The target is the redox-sensing transcriptional repressor Rex from Actinomycetes, possibly one domain of it.

Target sequence: MGKSPADAGDKGSSGSAGGPQPDIPSAAVARLATYLHVLRSMSETGAMVVSSGQLAAAAGVNSAILRKDLSHVGSGGVRGVGYDVSRLVARIALALGVEHNHNVVLAGAGHLGKALINRVGFDRRGIKIVAMVEADPELVGTSIAAAEGELQVRGLAEIPAICAEHRVEIAVLATSDENAQITCDSFVAAGVQQILNFTCVAPRVPEHVYVRPVDFALELQVMAFNATRRNSAEAQVVQRKSAPVGRTQTKQRSVGV

Starting binder, a minibinder of 81 residues: SEKEKLKKKLRKFLKEFEKEAKKTGNERFKEQAELLKGLIEYIEKNPSAVKSLQGLPENWAALFEFLKKENKKKEKEEKKQ

The two are predicted to dock like this:
């Protein structure tokens, strides 16, 4: 009396796990890109779960086409529940080769930090800012709107716990210049080895830590130089104060690892 | 307990950083000592975080050795003048 359906449930899964993965058809690739865009928009409005019917309607396809397309990315979805939006985004992005998420901590809740955390397009490049840290106690505990929800501003002493919890490997320094070295040292102590530096200070770090400087004023100077080579009149005629003044008043140097 | 073991390791580094801060006057040692005090306090308030923080002592040790080497290099270069 042991003959039963349990055997039927096991048949399909073992066969596909061991074989070469088939190519995704070109038409399915295009639809998957559409699904990715729609899912990211749904995530921005707070959706955490989506049914195949909801996604198909939003993407302008029928549910059968959607389910077939998602089978190409190993969708094994949960019947009766639908799809976890975050997980499905990750699966589709991986299949399309457009990146998996890299978790980032952003230091500095001033004007630059707020601009960076709200910049459109990080999620499309596989970047997720998971926390914002700040030395100013008046800002600690406040919430900031971000692309994937809200982030609570946290204190500098929390950096090690944040980095361990989210397995953070990349940090952004958008602090005051005065706080750049101490904040950088805290990320190094937390195991972060990749640091993007928007400050004017060149932090000194161990050899295994890479600090990439971003000099916004220098980038604009390079662009202005290129524009001057094409159309020299603008750079010669205009002697007015121009846009880069506010960012160029703090010195920032390129510092190699 | 695992919490007490982790705190003991971090307190060891706290003492080392404080000693070097007093000996050398180098603010990076002093600043790291203050952050270690904050981390130890955080662990007291958040015992559930202990498991994820077990690797931290190694990172602090590496930072400490880097700072010592860098400080010695600067002192040697200054004395050669």
């Amino acid at each position: 009396m042991g003959k039963s359906p349990a055997d039927a449930g096991d048949k399909g899964s073992s066969g596909s796990a061991g074989g070469p993965q088939p190519d995704i058809p070109s038409a399915a690739v295009a639809r998957l890109a559409t699904y990715l865009h729609v899912l990211r928009s749904m995530s921005e409005t707070g959706a955490m779960v989506v049914s195949s019917g909801q996604l198909a309607a939003a993407a302008g396809v029928n549910s059968a086409i959607l389910r077939k397309d998602l089978s190409h990315v190993g969708s094994g979805g949960v019947r009766g529940v639908g799809y976890d939006v975050s997980r499905l985004v990750a699966r589709i992005a991986l299949a399309l080769g457009v990146e998996h998420n890299h978790n980032v901590v952003l230091a500095g809740a001033g004007h630059l930090g707020k601009a960076l955390i709200n910049r459109v397009g990080f999620d499309r490049r596989g970047i997720k800012i998971v926390a914002m840290v700040e030395a100013d106690p008046e800002l600690v505990g406040t919430s900031i709107a971000a692309a994937e929800g809200e982030l609570q501003v946290r204190g500098l002493a929390e950096i090690p716990a944040i980095c361990a919890e989210h397995r953070v490997e990349i940090a952004v320094l958008a602090t005051s210049d005065e706080n750049a070295q101490i904040t950088c040292d805290s990320f190094v102590a937390a195991g972060v080895q990749q640091i993007l530096n928007f400050t004017c200070v060149a932090p000194r770090v161990p050899e295994h830590v890479y600090v990439r400087p971003v000099d916004f004023a220098l980038e604009l100077q390079v662009m202005a130089f290129n524009a001057t080579r094409r159309n020299s009149a603008e750079a010669q005629v205009v002697q007015r104060k121009s846009a880069p003044v506010g960012r160029t008043q703090t010195k920032q140097r390129s510092v190699g690892v | 307990s695992e919490k007490e073991k982790l705190k003991k390791k971090l307190r060891k580094f706290l003492k080392e950083f404080e000693k070097e801060a007093k000996k050398t006057g180098n603010e990076r040692f002093k600043e790291q000592a203050e952050l270690l005090k904050g981390l130890i306090e955080y662990i007291e308030k958040n015992p559930s975080a202990v498991k994820s923080l077990q690797g931290l002592p190694e990172n602090w040790a590496a930072l400490f050795e880097f700072l010592k080497k860098e400080n010695k290099k600067k002192e040697k270069e200054e004395k050669k003048q």

Every structure here is computed, and every verdict on binding is a prediction drawn from a modelled interface, not a measurement.

The first round takes the starting binder as its template and makes the replacement W60→F, on the binder's third helix. The model finds no placement of this template on the target that it can trust, so what W60 touches cannot be said. The replacement is expected to reduce affinity, and the template stays as it was. With F60 the placement is just as uncertain. Phenylalanine keeps an aromatic ring but is smaller than tryptophan; whether that matters here cannot be read from contacts.

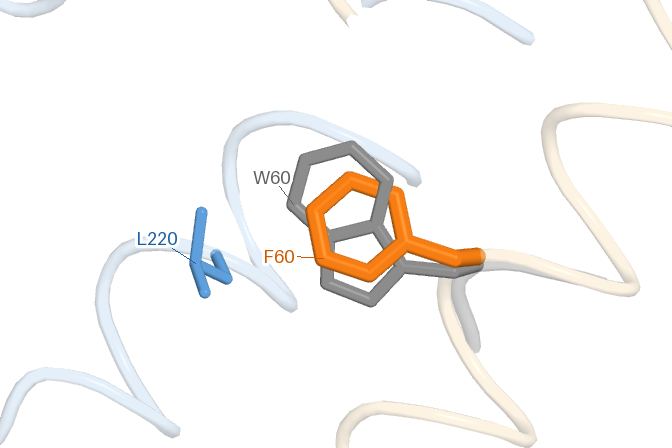
Close-up of W60→F, with the old binder laid onto the new pose: old side chain gray, new one orange, and the target's L220 blue. In every panel, a dashed line is a polar contact in that particular model; the text counts only contacts that most of the models share.

Round two returns to the starting binder and makes the replacement Q32→E on the second helix. This swaps a neutral amide for an acid of nearly the same size. Q32's partners are unknown for the same reason as before. The change is expected to reduce affinity, so it is not kept. No trustworthy placement appears with E32 either, and the contacts offer no explanation. The one sure difference is the added negative charge.

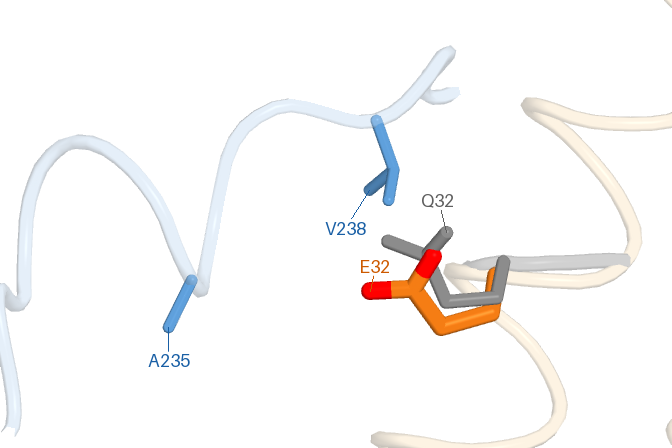
Close-up of Q32→E, with the old binder laid onto the new pose and the target's A235 and V238 drawn.

In round three the replacement is L35→I, also on the second helix and again in the starting binder, where L35 has no contacts that can be relied on. Affinity is expected to be strongly enhanced, and I35 is carried forward into a new template. The model now settles on a confident placement, with I35 resting against the target's L156 and A157, both on a helix. Leucine and isoleucine are equally greasy and equal in size, so the likely difference is shape: isoleucine branches closer to the backbone, which may suit this surface better.

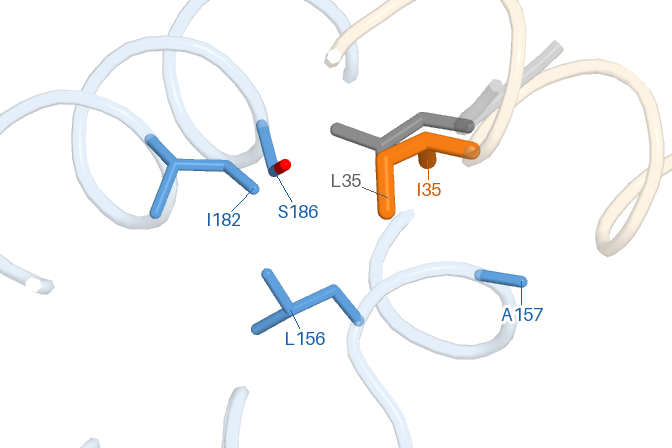
Close-up of L35→I, with the target's L156, A157, I182 and S186 drawn.

Round four repeats W60→F, this time in the template that carries I35. Here W60 has a visible job, lying against the target's A189. The replacement is expected to reduce affinity strongly, and W60 stays. The confident placement is lost with F60, so no new contacts can be listed. A likely reason is that the smaller ring covers less of the nonpolar surface around A189.

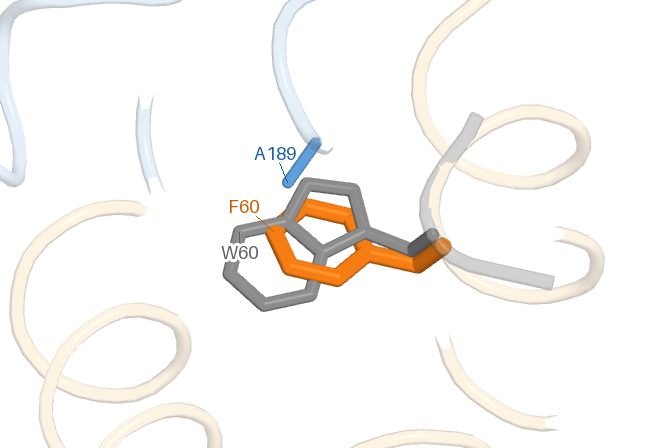
Close-up of W60→F in the I35 template, with the variant laid onto the earlier pose and the target's A189 drawn.

Round five moves along the third helix to F66→I. In the template, F66 sits against a loop of the target, touching R204, V205 and P206. Replacing it is predicted to cost a great deal of affinity, and the template is unchanged. I66 leaves the model without a dependable placement. Isoleucine is still nonpolar, so greasiness alone does not seem to be enough; the larger, flat aromatic ring is probably what serves this loop.

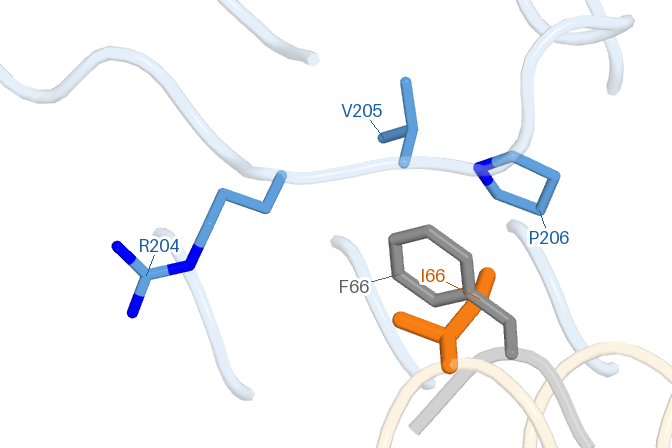
Close-up of F66→I, with the target's R204, V205 and P206 drawn.

Round six makes the replacement L63→A, one helical turn before F66. L63 packs against the target's D185, presumably through the carbon part of that side chain. The shorter residue is expected to reduce affinity strongly, and L63 is retained. Once more the placement is no longer trustworthy. Alanine is nonpolar too, but it has much less side chain to fill the space, and the lost bulk is the likely cause.

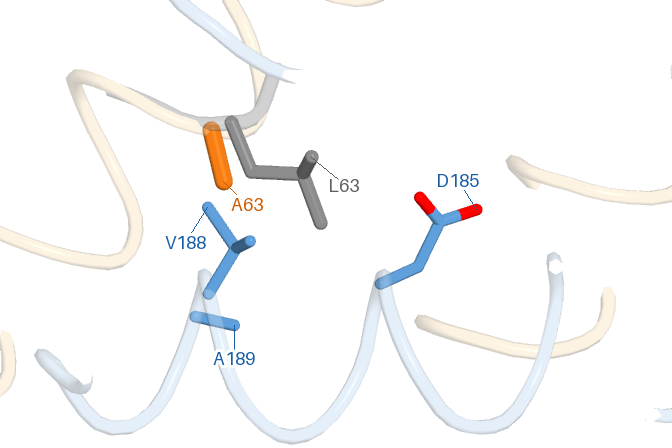
Close-up of L63→A, with the target's D185, V188 and A189 drawn.

In round seven the replacement is L56→K, near the start of the third helix. L56 packs against the target's P160. The lysine is expected to reduce affinity strongly, and the template keeps its leucine. No confident placement survives. Lysine is long enough to reach the surface, but it brings a positive charge to a nonpolar patch, which is a plausible reason for the loss.

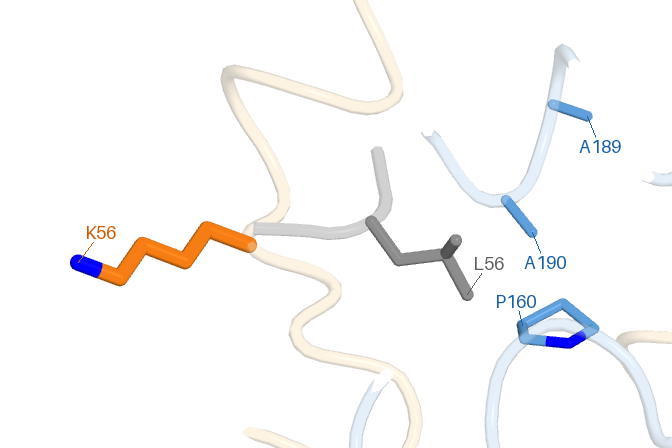
Close-up of L56→K, with the variant laid onto the earlier pose and the target's P160, A189 and A190 drawn.

Round eight goes back to the second helix with E31→T. In the template, E31 lies against the target's I182. This replacement is expected to enhance affinity, and T31 joins I35 in the template. T31 still packs against I182, while contacts shift elsewhere. The binder's N59 gains a hydrogen bond to the backbone of the target's A189, and W60 now also reaches P160. In exchange, Q32 loses a hydrogen bond to the backbone of I182, Y42 leaves E158 and L53 leaves P160. One likely contribution is the removal of a charge from beside a greasy isoleucine.

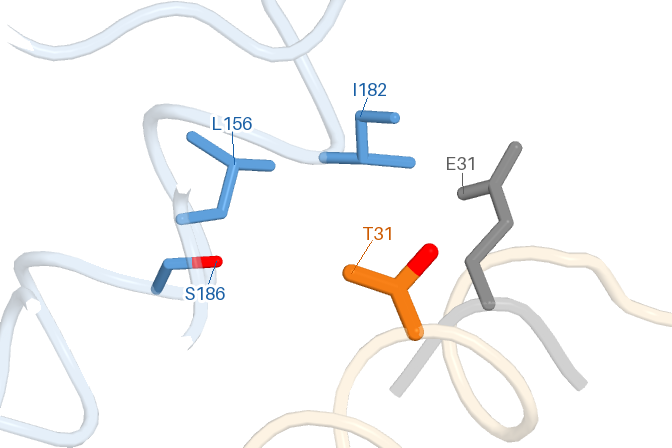
Close-up of E31→T, with the target's L156, I182 and S186 drawn.

Round nine tests E70→Q, far along the third helix. E70 packs against the target's R204 and forms a salt bridge with it. The replacement is predicted to weaken binding strongly, so E70 stays. Q70 still packs against R204, but the salt bridge is gone. Glutamine is close to glutamate in size and remains polar, so the missing negative charge is the likely reason.

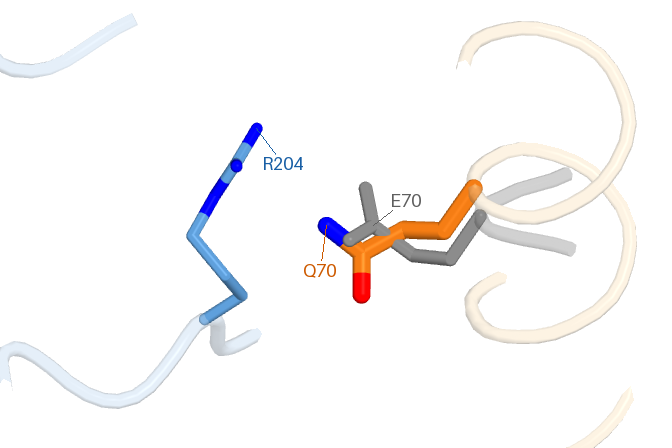
Close-up of E70→Q, with the target's R204 drawn.

Round ten revisits position 35 with I35→R. In the current template, I35 touches the target's L156, A157, P160 and S186. Arginine is expected to reduce affinity, and I35 is kept. R35 holds on to L156 but loses the other three. A long, charged side chain is probably a poor match for a mostly nonpolar patch, even though part of it can still lie against a leucine.

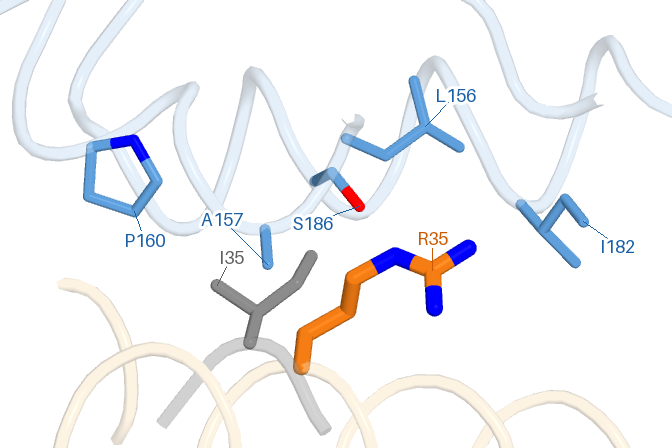
Close-up of I35→R, with the target's L156, A157, P160, I182 and S186 drawn.

Round eleven makes the replacement L56→V. L56 now packs against the target's A190. Affinity is expected to stay about the same, and the template is left alone. V56 makes only a marginal contact with A189. Valine is smaller than leucine but equally free of charge and polar groups, which may be why the thinner contact is tolerated.

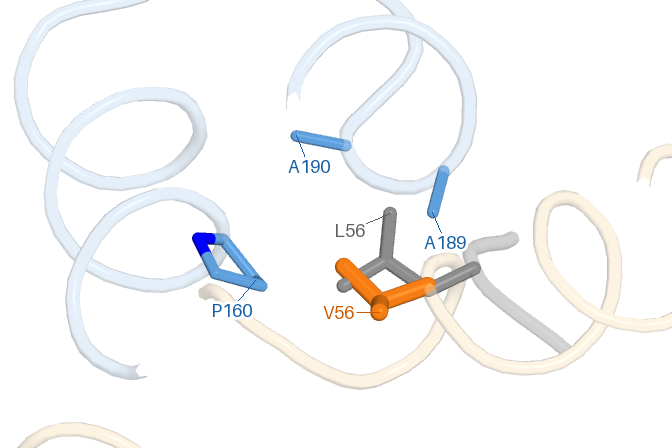
Close-up of L56→V, with the target's P160, A189 and A190 drawn.

Round twelve stays at the same position with L56→T, starting from the same contact with A190. This replacement is expected to reduce affinity strongly, and L56 remains. The model no longer gives a placement to rely on. Threonine is almost the same size and shape as valine but carries a hydroxyl group, so set beside the previous round, polarity looks like the likelier problem than lost size.

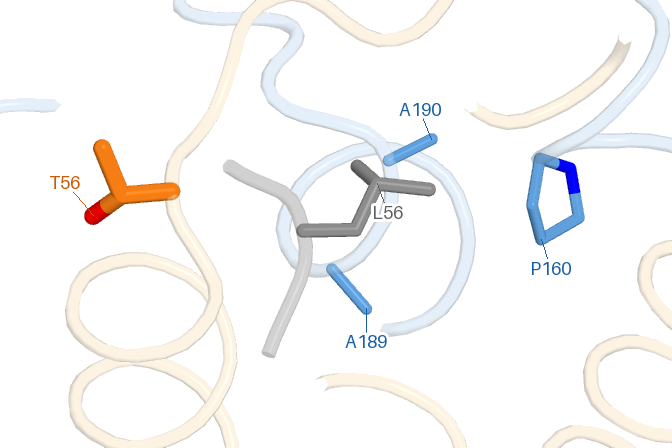
Close-up of L56→T, with the variant laid onto the earlier pose and the target's P160, A189 and A190 drawn.

Round thirteen tries L53→I, at the beginning of the third helix. L53 only grazes the target's P160 and A164. No real change in affinity is expected, and the template keeps L53. I53 grazes the same two residues and A161 as well. One greasy residue has replaced another of equal size at the rim of the interface, so a small effect is unsurprising.

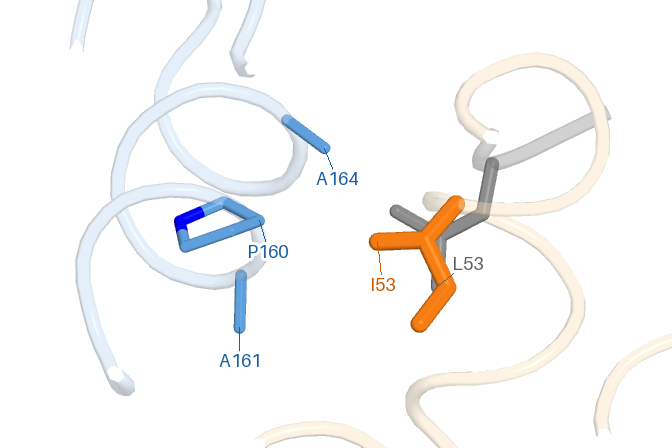
Close-up of L53→I, with the target's P160, A161 and A164 drawn.

Round fourteen makes the replacement W60→V. In this template, W60 packs against both P160 and A189 of the target. Valine is expected to reduce affinity strongly, and the tryptophan stays. V60 only skims A189, and the whole binder shifts: L56 comes away from A190, and N59 loses its hydrogen bond to the backbone of A189. Valine is nonpolar but far smaller, so the likely fault is that it cannot cover the surface tryptophan did.

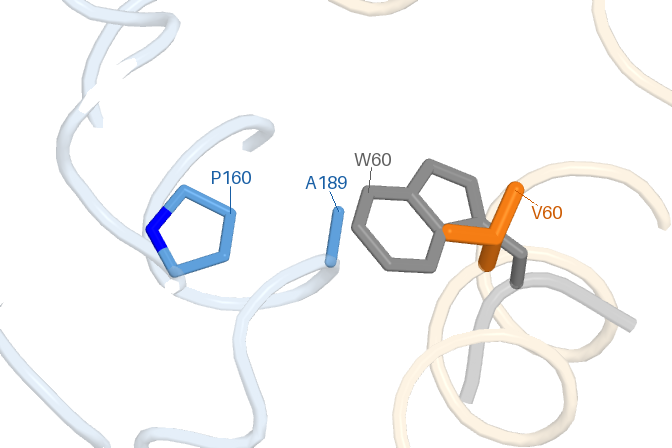
Close-up of W60→V, with the target's P160 and A189 drawn.

Round fifteen tests E27→W, one turn before T31 on the second helix. E27 makes only slight contact with the target's I182. The replacement is expected to reduce affinity strongly, and E27 is kept. The confident placement disappears. Tryptophan could in principle cover more of I182, but it is much bulkier than glutamate, and there may be no room for it here.

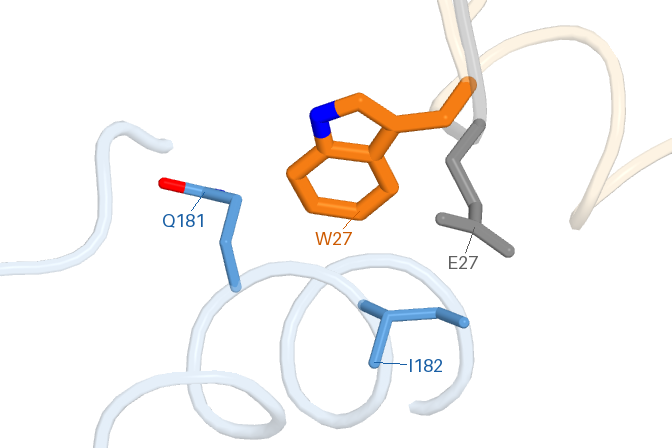
Close-up of E27→W, with the target's Q181 and I182 drawn.

Round sixteen is a further change at position 35, I35→A. As before, I35 touches the target's L156, A157, P160 and S186. Alanine is predicted to cost much affinity, and the template does not change. A35 has no lasting contact with the target, the binder shifts, and L56 leaves A190. Alanine keeps the nonpolar character but gives up most of the bulk, which is probably what this position cannot spare.

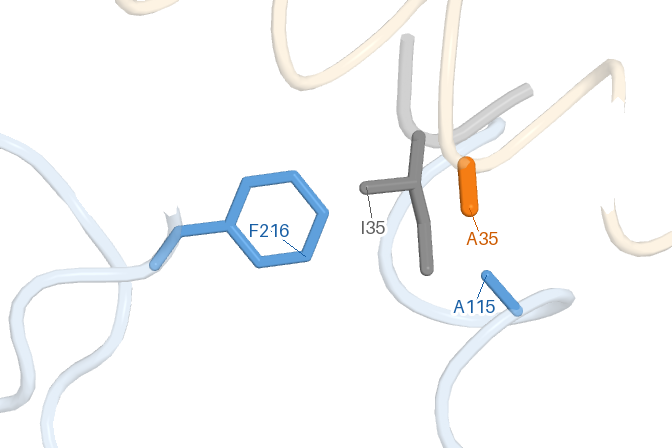
Close-up of I35→A, with the old binder laid onto the new pose and the target's A115 and F216 drawn.

Round seventeen makes the replacement N71→Q, on the third helix next to E70. N71 has no lasting contact with the target. The change is expected to enhance affinity, and Q71 is added to T31 and I35 in the template. Q71 does not make a lasting contact either. Both residues are neutral amides, glutamine being slightly longer, and the contacts do not explain the gain.

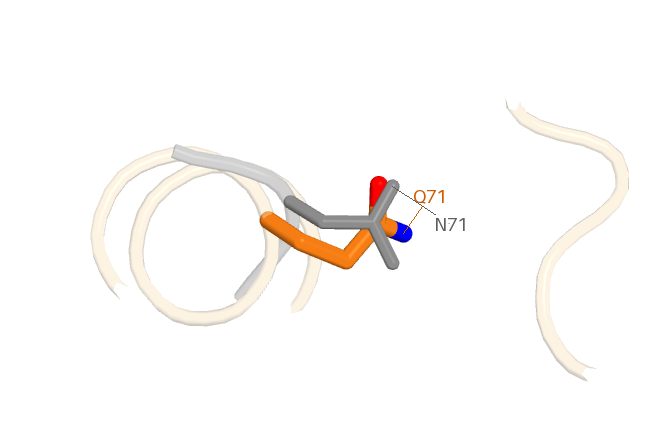
Close-up of N71→Q, where no target residue lies close enough to be drawn.

Round eighteen replaces a charged residue of the second helix, R28→Y. R28 packs against the target's Q181, forms a salt bridge with D185 and hydrogen-bonds to the backbone of R204. The replacement is expected to reduce affinity strongly, and R28 stays. Y28 packs against R204 instead, and the binder shifts. T31 and I35 move onto D185 and Y42 onto A157, while I35 leaves L156 and A157, and Q32 loses its hydrogen bond to S186. Tyrosine has no positive charge to pair with D185, which is a likely part of the loss.

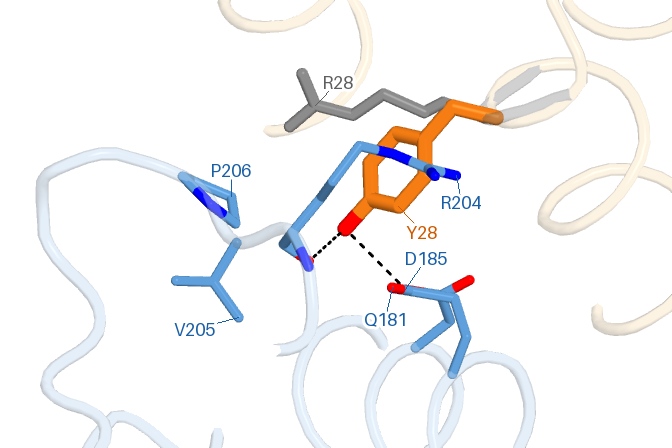
Close-up of R28→Y, with the old binder laid onto the new pose and the target's Q181, D185, R204, V205 and P206 drawn.

The best design overall is therefore the template from round seventeen, which differs from the starting binder by L35→I, E31→T and N71→Q. Its affinity is expected to be strongly enhanced over the start.

Final binder: SEKEKLKKKLRKFLKEFEKEAKKTGNERFKTQAEILKGLIEYIEKNPSAVKSLQGLPENWAALFEFLKKEQKKKEKEEKKQ

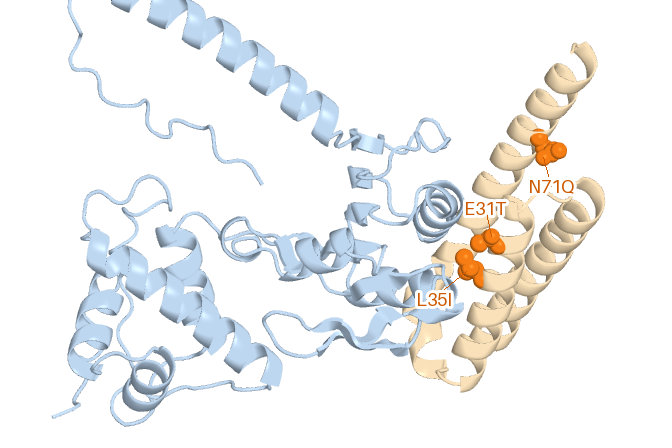
The whole final complex, with the target pale blue, the binder pale orange and the side chains that differ from the start shown as orange spheres.

For this target, the predictions favor a binder that lays two helices across a mostly nonpolar surface and fixes its edges with well-placed charges. The nonpolar core rests on I35, L56, W60, L63 and F66. Position 35 wants a mid-sized greasy side chain, with isoleucine favored over leucine, alanine and arginine. Position 56 accepts leucine or valine but not threonine or lysine, so it should stay nonpolar. Position 60 favors tryptophan over both phenylalanine and valine, which points to size as well as an aromatic ring. Position 66 favors phenylalanine over isoleucine, and position 63 leucine over alanine.

At the edges, R28 suits the acidic D185 of the target, and E70 suits its basic R204; neither charge looks safe to give up. Q32 packs against D185 and hydrogen-bonds to S186 in the final model. An acid there would put like charges close together, though Q32→E was tried only before any trustworthy placement existed. The binder's K73 sits near R204, another pairing of like charges, but no replacement was tried there.

What the predictions advise against is trimming the large nonpolar residues, putting charge or polarity into the patch around P160 and A190, and forcing bulk in at position 27. Threonine is favored over glutamate beside I182, although several contacts moved along with that change. The gain from Q71 should be taken as a computed result still without an explanation.